The target was the ribosomal processing cysteine protease Prp from Pseudothermotoga.

Target sequence: MIKASFASTNGHYVSFSFEGHSGLDVKGKDIVCAAVSTLAQHTARMLEKRCGAIVEKKRARLTVQIPCPSELSDFLVEELHESVEDIRSQYPRNLSVEVKVNEDRHTVVRS

Starting design, a 69-residue minibinder: MSSSSEEVKEFAKAFLKELLRAFNLLTGGNKRKAAEFRRALEKIDFESEDFSVARKRAIKILLEFLAED

Modelled complex:
């Protein structure tokens, strides 16, 4: 099973990760792994090149942090998120999606 | 949304190249299947279609080609 995690703060995507047996590596007949890996790696590359994202690639894990969210980064991550959800809808046993939303009430307080 | 349309189209073209690369890895470099897959992807008109629709179609084509044994 591949575990996808998306994190947002105050309406902006700030990070995402893909982890699992087939998270970053394409293996044999695992078509879910192929689709997810292609989407995730391409999105990570564009975020790194255009949005200053920090990309960490390990054997079965891809982590992307977005220190300065923008309209472009939110678009790219939203497109990724929607595509992953479409895949999960057809392959619910192969892919799980977690969304962490942090609406920090403390950030509305001016210092 | 509309102001980044040209960047989105360039992103879409690069995405298709990555799909072809993934397909080659999964099929062990089967040139016949790769040519058929490429031809199917080239029918997607990213210039006249919404990017989300075209991207979803490309993923569906990938999944269909890989599901053939």
């Amino acid at each position: 099973m591949i575990k996808a995690s998306f994190a947002s703060t105050n309406g902006h995507y700030v990070s995402f990760s893909f982890e699992g047996h087939s998270g970053l590596d394409v293996k044999g007949k695992d078509i879910v792994c192929a689709a997810v890996s292609t989407l995730a790696q391409h999105t990570a590359r564009m975020l790194e090149k255009r949005c200053g994202a920090i990309v960490e690639k390990k054997r079965a894990r891809l982590t992307v942090q977005i220190p300065c969210p923008s309209e472009l980064s939110d678009f790219l991550v939203e497109e990724l998120h929607e595509s992953v959800e479409d895949i999960r809808s057809q392959y619910p046993r192969n892919l799980s999606v977690e969304v962490k939303v942090n609406e920090d009430r403390h950030t509305v307080v001016r210092s | 949304m509309s102001s980044s349309s040209e960047e989105v189209k360039e992103f879409a073209k690069a995405f298709l190249k990555e799909l072809l690369r993934a397909f080659n890895l999964l099929t062990g470099g089967n040139k016949r299947k790769a040519a058929e897959f490429r031809r199917a992807l080239e029918k997607i008109d990213f210039e006249s279609e919404d990017f989300s629709v075209a991207r979803k179609r490309a993923i569906k084509i990938l999944l269909e080609f890989l599901a053939e044994d």

Everything said here about structure and binding comes from computational prediction; nothing was measured.

After F15H and R21Q, both in helix 1, the binder was predicted to show parity in affinity with the working design, at this point the starting sequence. The model gave no reliable placement of that sequence on the target, so the earlier contacts of F15 and R21 could not be read. In the variant, H15 packed against target H42, while Q21 made no lasting contact. One aromatic contact of this kind was apparently not enough to improve the prediction. The working design was unchanged.

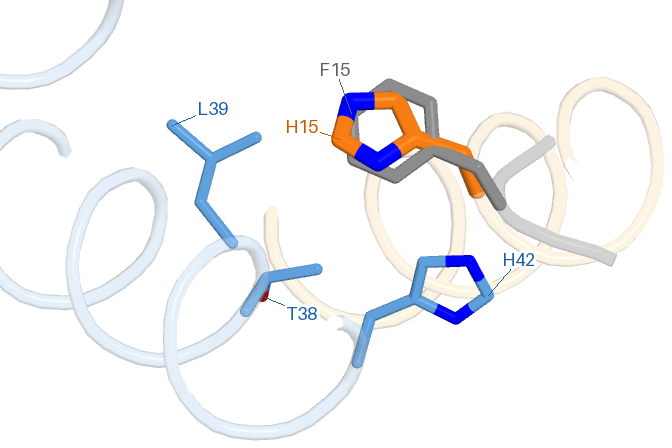
Close-up of F15H, with the old side chain in gray, the new one in orange and the target's T38, L39 and H42 in blue. Only one of the repeated predictions is pictured each time, with dashes for its possible hydrogen bonds; the text counts only contacts that most of the models share.

Under E10M, in helix 1, predicted binding to the target was unaffected. The substitution exchanged a negatively charged side chain for a flexible, nonpolar one. Neither version could be placed with confidence, so the contacts offered no explanation, and the starting sequence remained the working design.

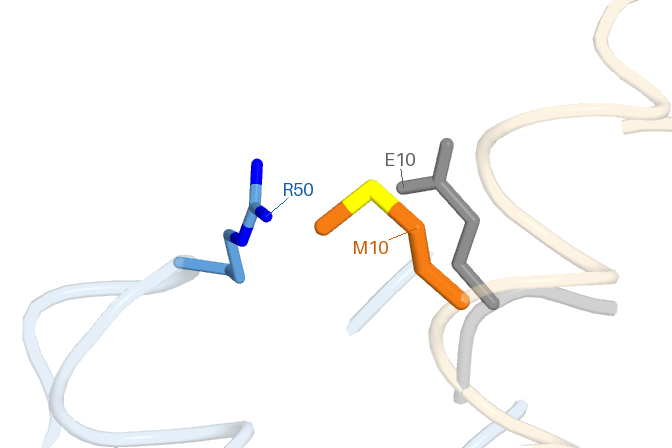
Close-up of E10M with target R50.

Regarding the target, the variant with A14K and F15W in helix 1 and R55V in helix 3 was predicted to be a worse binder than the working design. It combined a new positive charge, a larger aromatic ring and the loss of a positive charge. With no dependable pose before or after, the loss could not be assigned to any of the three, and none was kept.

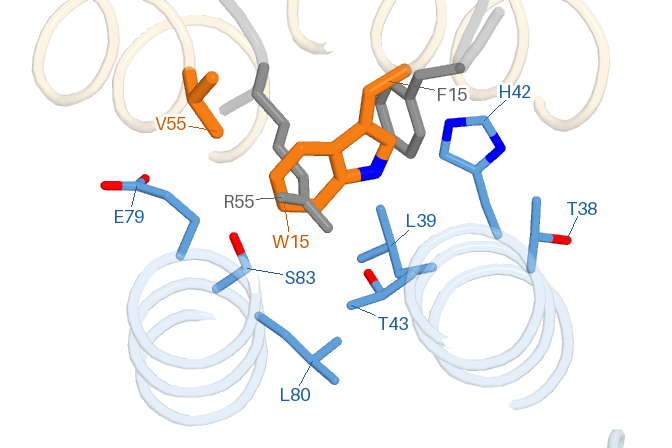
Close-up of F15W and R55V with target residues T38, L39, H42, T43, E79, L80 and S83.

After E7P and L26Y in helix 1 and K56Y in helix 3, the binder was expected to show no change in affinity from the working design. Proline is generally a poor fit within a helix, and the two tyrosines added aromatic bulk, yet no net effect appeared. The binding pose was again uncertain on both sides of the comparison, so the result said little about any single position. The starting sequence stayed in place.

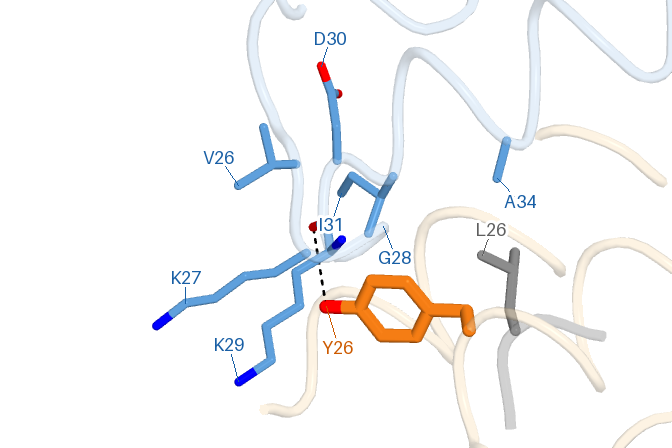
Close-up of L26Y with target residues V26, K27, G28, K29, D30, I31 and A34.

Under F11L in helix 1 and F51Y in helix 3, binding to the target was predicted to be far better. The interface could now be read: L11 packed against target R50, F75 and L76, and Y51 against target F75 and E79. The smaller leucine and the more polar tyrosine may suit a surface where nonpolar and charged residues lie side by side. The two substitutions came together, so their shares in the gain are unknown. Both were carried forward.

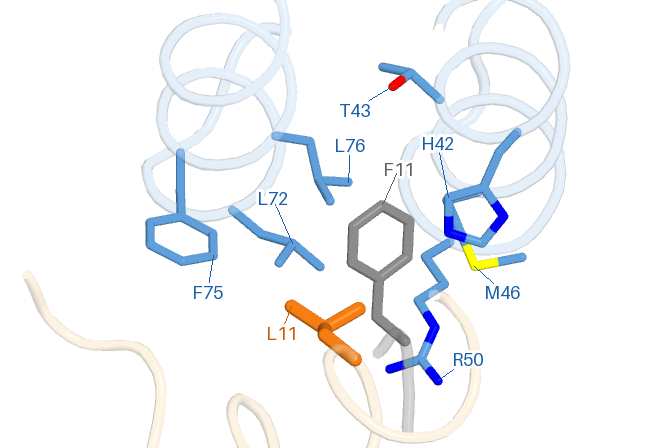
Close-up of F11L with target residues H42, T43, M46, R50, L72, F75 and L76.

Regarding the target, the L26Q variant was predicted to be a much worse binder than the working design. L26, in helix 1, packed against target A34, and Q26 still did. Elsewhere, L11 lost its contact with target L76. A likely reason is that glutamine put a polar group where a nonpolar side chain had met an alanine. L26 was retained.

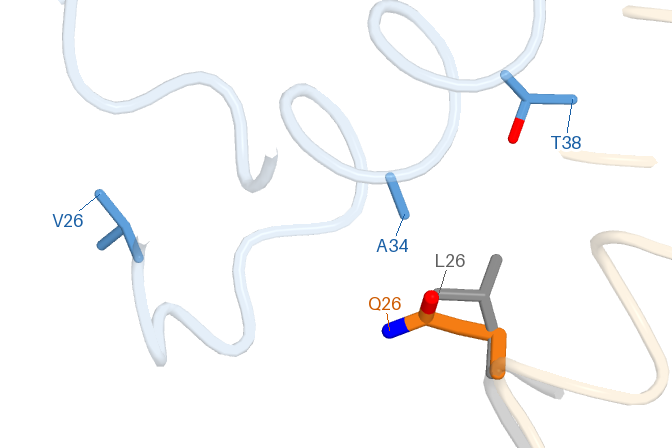
Close-up of L26Q with target residues V26, A34 and T38.

After S3V, in the loop before helix 1, the binder was predicted to show a gain in affinity over the working design. S3 had made no lasting contact with the target, whereas V3 packed against target L72 and F75. The simplest inference is that a nonpolar side chain suited these nonpolar neighbors better than a small polar one. As the only change, S3V accounted for the predicted gain, and it joined the working design.

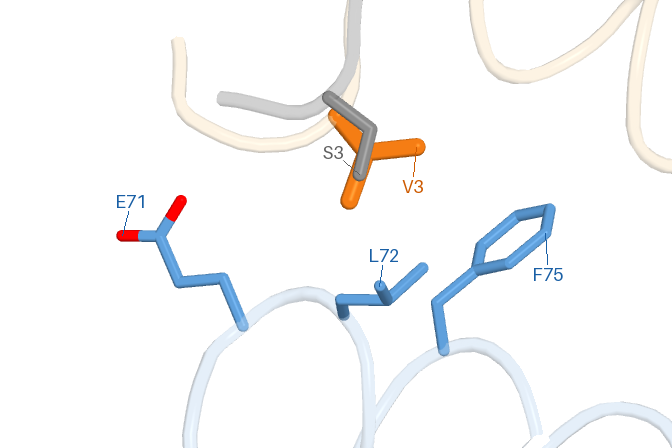
Close-up of S3V with target residues E71, L72 and F75.

Under S2N in the loop, E7D in helix 1 and S52R in helix 3, binding to the target was predicted to be far worse. The side-chain hydrogen bond from S2 to target E71 gave way to one from the backbone of N2. E7 had packed against target L72, but the shorter D7 made no lasting contact. R52 replaced a hydrogen bond to target E79 with salt bridges to target E78 and E79. K56 also lost its contact with target D86. The added salt bridges evidently did not offset the other effects, though the contacts do not show which substitution did the harm. All three were dropped.

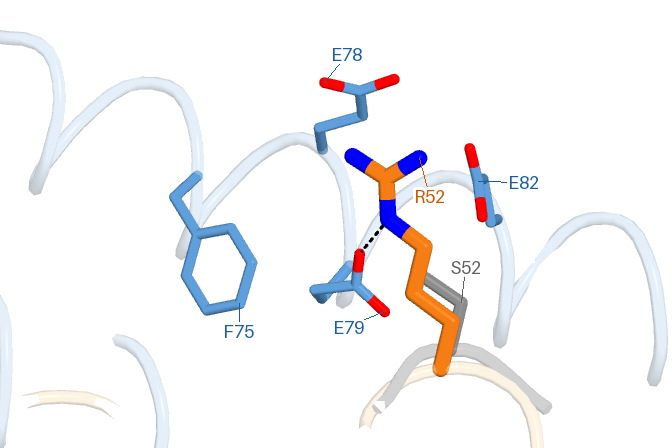
Close-up of S52R with target residues F75, E78, E79 and E82.

Regarding the target, the L26Q variant, now tested with V3 present, was predicted to be a worse binder than the working design. Both L26 and Q26 packed against target A34. F15 gained contact with target H42, but L63 in helix 3 lost its packing against target A35. The polar side chain again seemed a poor match for this nonpolar spot. L26 was kept.

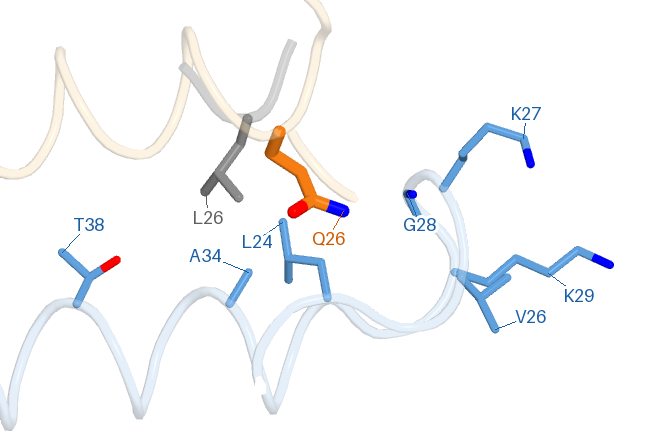
Close-up of L26Q with target residues L24, V26, K27, G28, K29, A34 and T38.

After A14S in helix 1 and I59V and L62F in helix 3, the binder was predicted to show higher affinity than the working design. A14 had only grazed target H42 and M46, while S14 formed a hydrogen bond to H42. V59 kept the contact with target L39 but lost the one with I87. F62 held on to target A35 and added T38. Beyond these positions, F15 now packed against target H42 and L66 against A35, while the salt bridge from E10 to target R50 disappeared. The larger ring at 62 probably covered more of the target, but the gain belonged to the three substitutions jointly. All were carried forward.

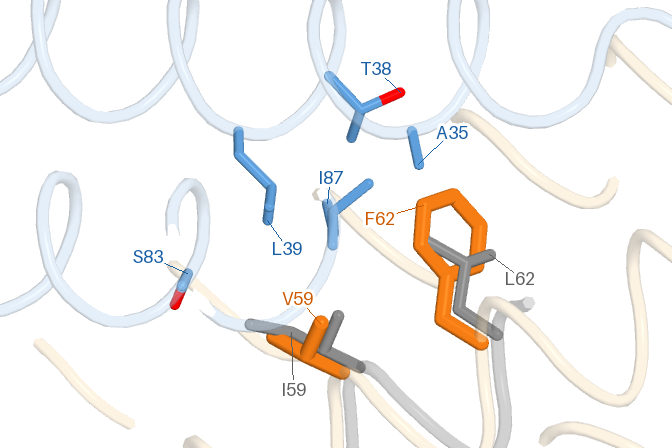
Close-up of I59V and L62F with target residues A35, T38, L39, S83 and I87.

Under F62Y and L66F, both in helix 3, binding to the target was predicted to be much worse. F62 had packed against target A35 and T38; Y62 touched I31 and A35 instead. L66 had packed against I31 and A35, but F66 kept only I31. New contacts from F15, L19 and R55 did not make up for this. The extra hydroxyl at 62 and the bulkier ring at 66 may both have fitted poorly, but their effects could not be separated. Neither was kept.

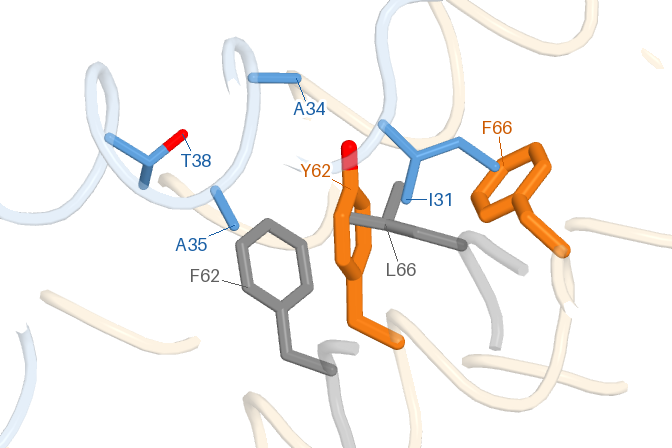
Close-up of F62Y and L66F with target residues I31, A34, A35 and T38.

Regarding the target, the variant with L11I, F15Q and E18S, all in helix 1, was predicted to be a far worse binder than the working design. I11 kept its packing against target M46 and L76 but exchanged F75 for R50. Q15 gave up target L39, though it formed hydrogen bonds to H42 through both its backbone and its side chain. S18 replaced a salt bridge to target R45 with a hydrogen bond. V3, F62 and L66 each lost a contact as well. Replacing the aromatic ring at 15 with a polar chain may have weakened nonpolar packing, but the loss remained a joint result. The working design was unchanged.

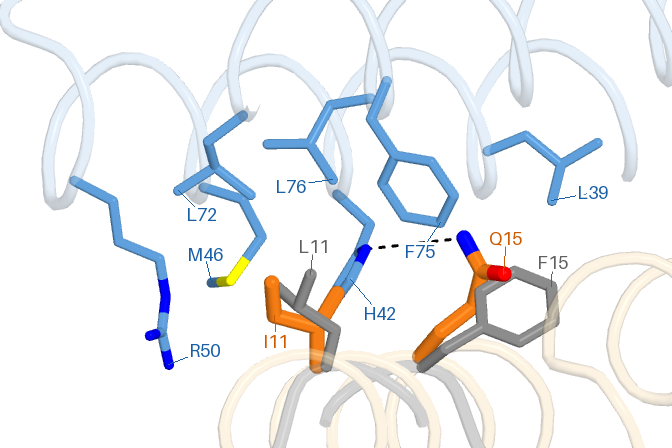
Close-up of L11I and F15Q with target residues L39, H42, M46, R50, L72, F75 and L76.

After L11M and L26V in helix 1 and Y51D in helix 3, the binder was predicted to show a large loss in affinity relative to the working design. M11 still packed against target M46 but lost F75 and L76. V26 only skimmed target I31 and A34, where L26 had packed firmly against A34. D51 lost the contacts Y51 had made with target F75 and E79, and R55 lost its contacts with E79 and S83. Placing a negative charge near target E79 was probably unfavorable, though the other two changes could also have contributed. None was adopted.

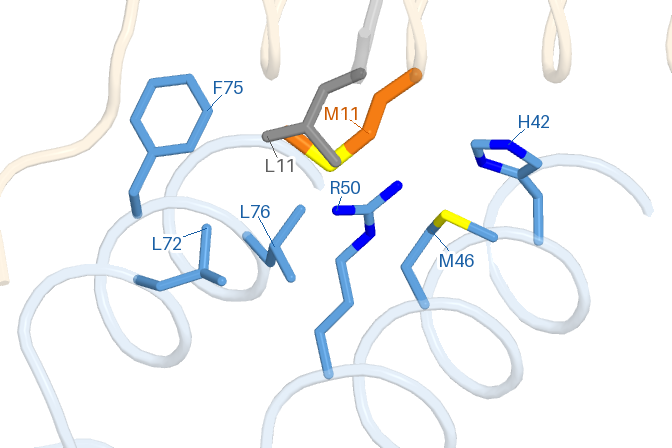
Close-up of L11M with target residues H42, M46, R50, L72, F75 and L76.

Under E7D and E18S, both in helix 1, binding to the target was predicted to be unaffected. D7 preserved the salt bridge that E7 made with target R50. S18 still packed against target H42 but lost the salt bridge to R45. New contacts from S14 to target M46 and from the F15 backbone to H42 may have compensated. The working design stayed as it was.

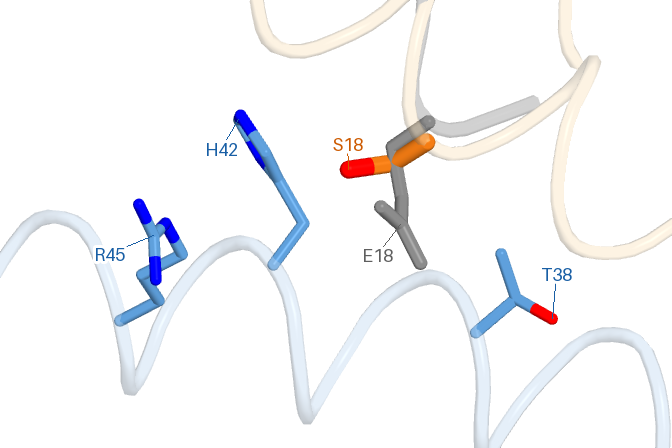
Close-up of E18S with target residues T38, H42 and R45.

Regarding the target, the variant with R55Q and A67K, both in helix 3, was predicted to be a much worse binder than the working design. R55 had packed against target E79 and hydrogen-bonded to S83; Q55 kept the hydrogen bond but packed against L39 instead. K67, like A67, made only marginal contact with the target. A22, F62 and L66 each lost a contact. Removing a positive charge near target E79 is a plausible cause, but A67K could not be excluded. Both were dropped.

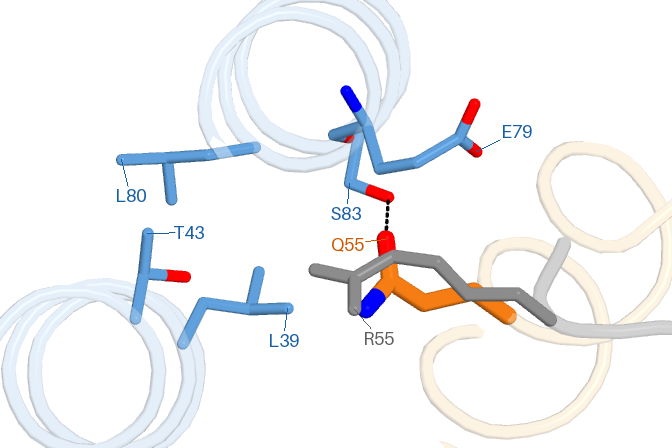
Close-up of R55Q with target residues L39, T43, E79, L80 and S83.

After R55H, in helix 3, the binder was predicted to show a loss in affinity relative to the working design. H55 reproduced both contacts of R55, packing against target E79 and hydrogen-bonding to S83. The visible loss was elsewhere, where L66 no longer packed against target A35. Histidine is usually less positively charged than arginine, which may have made it a weaker partner for E79. R55 was retained.

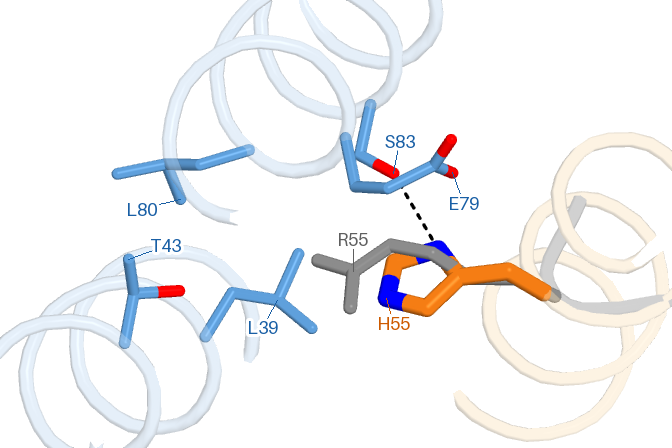
Close-up of R55H with target residues L39, T43, E79, L80 and S83.

Under E18D and A22S, both in helix 1, predicted binding to the target held level. D18 kept the packing against target H42 and the salt bridge to R45, and added a hydrogen bond to H42. S22 kept its packing against target T38 and gained a hydrogen bond to it. S14, meanwhile, exchanged its hydrogen bond to H42 for one to R45. These modest substitutions largely preserved the local chemistry, which fits the unchanged outcome. The working design was not altered.

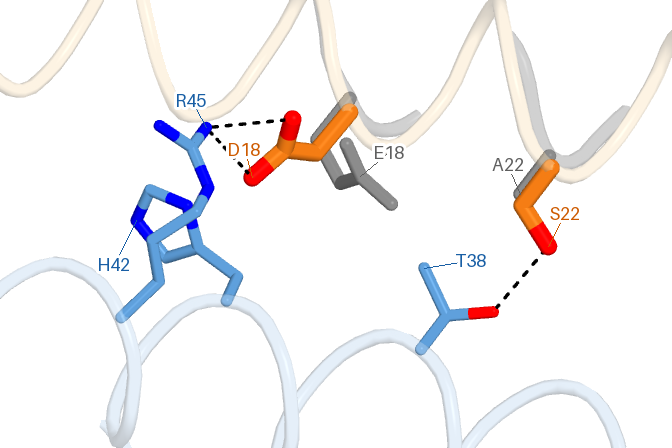
Close-up of E18D and A22S with target residues T38, H42 and R45.

Regarding the target, the E18M variant was predicted to be a worse binder than the working design. M18 packed against target T38 and H42 but could not form the salt bridge that E18 made with R45. L66 also lost its contact with target A35. A nonpolar side chain was probably a poor neighbor for the charged R45. E18 was kept.

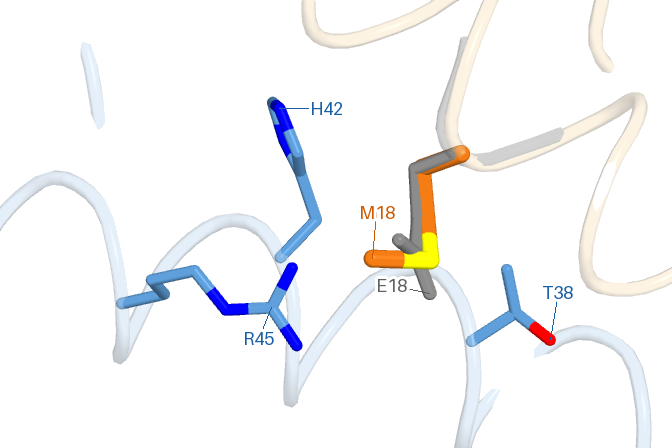
Close-up of E18M with target residues T38, H42 and R45.

After S14V, in helix 1, the binder was predicted to show lower affinity than the working design. S14 had hydrogen-bonded to target H42; V14 packed against M46 instead. E10 regained a salt bridge to target R50 and E18 a hydrogen bond to H42, yet the prediction still fell. Valine cannot form a side-chain hydrogen bond, which probably explains part of the loss. S14 was retained.

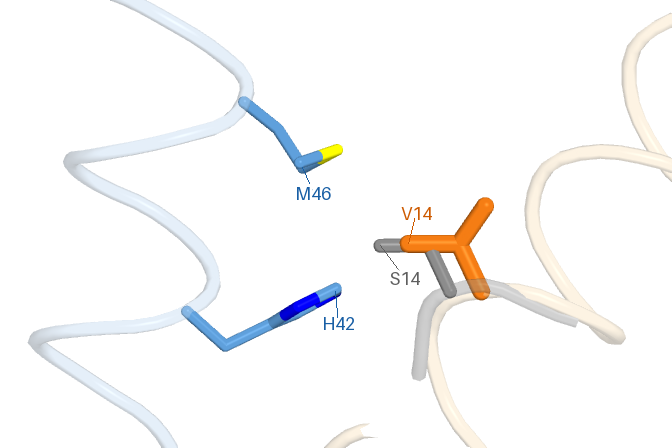
Close-up of S14V with target residues H42 and M46.

The best design overall was therefore the one carrying S3V, F11L, A14S, F51Y, I59V and L62F. It was predicted to bind far better than the starting sequence, with a confidently modelled interface.

Final design: MSVSSEEVKELAKSFLKELLRAFNLLTGGNKRKAAEFRRALEKIDFESEDYSVARKRAVKIFLEFLAED

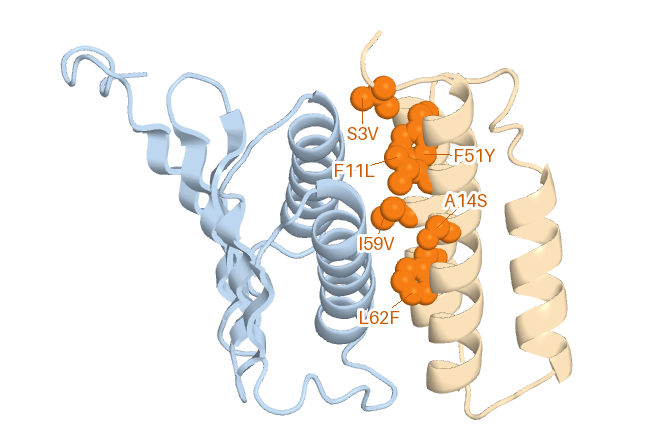
The whole final complex, with the target in pale blue, the binder in pale orange and the side chains that differ from the start as orange spheres.

The predictions favored a binder that meets this target through its first loop, helix 1 and helix 3, with nonpolar packing framed by matched polar and charged contacts. In the loop, position 3 favored a nonpolar side chain against target L72 and F75. Position 11 favored leucine near M46, F75 and L76; isoleucine and methionine appeared only in losing combinations. Position 26 favored leucine against A34, since glutamine alone lowered the prediction in two backgrounds.

Around H42 and R45, position 14 favored a small side chain able to hydrogen-bond, and valine was worse. Phenylalanine at 15 remained the safest choice, though its replacements were never tested alone. Position 18 favored a polar or acidic side chain: aspartate and serine were each tolerated in a combination that held level, while methionine alone was worse.

In helix 3, position 55 favored arginine beside E79. Tyrosine at 51, valine at 59, phenylalanine at 62 and leucine at 66 were also supported, but only by combined changes. The predictions advised against polar groups at 26, loss of positive charge at 55 and, more tentatively, a negative charge at 51 or a hydroxyl on the ring at 62. Extra salt bridges were no guarantee of a gain: those made by R52 accompanied a large predicted loss, and the one regained by E10 accompanied a plain one.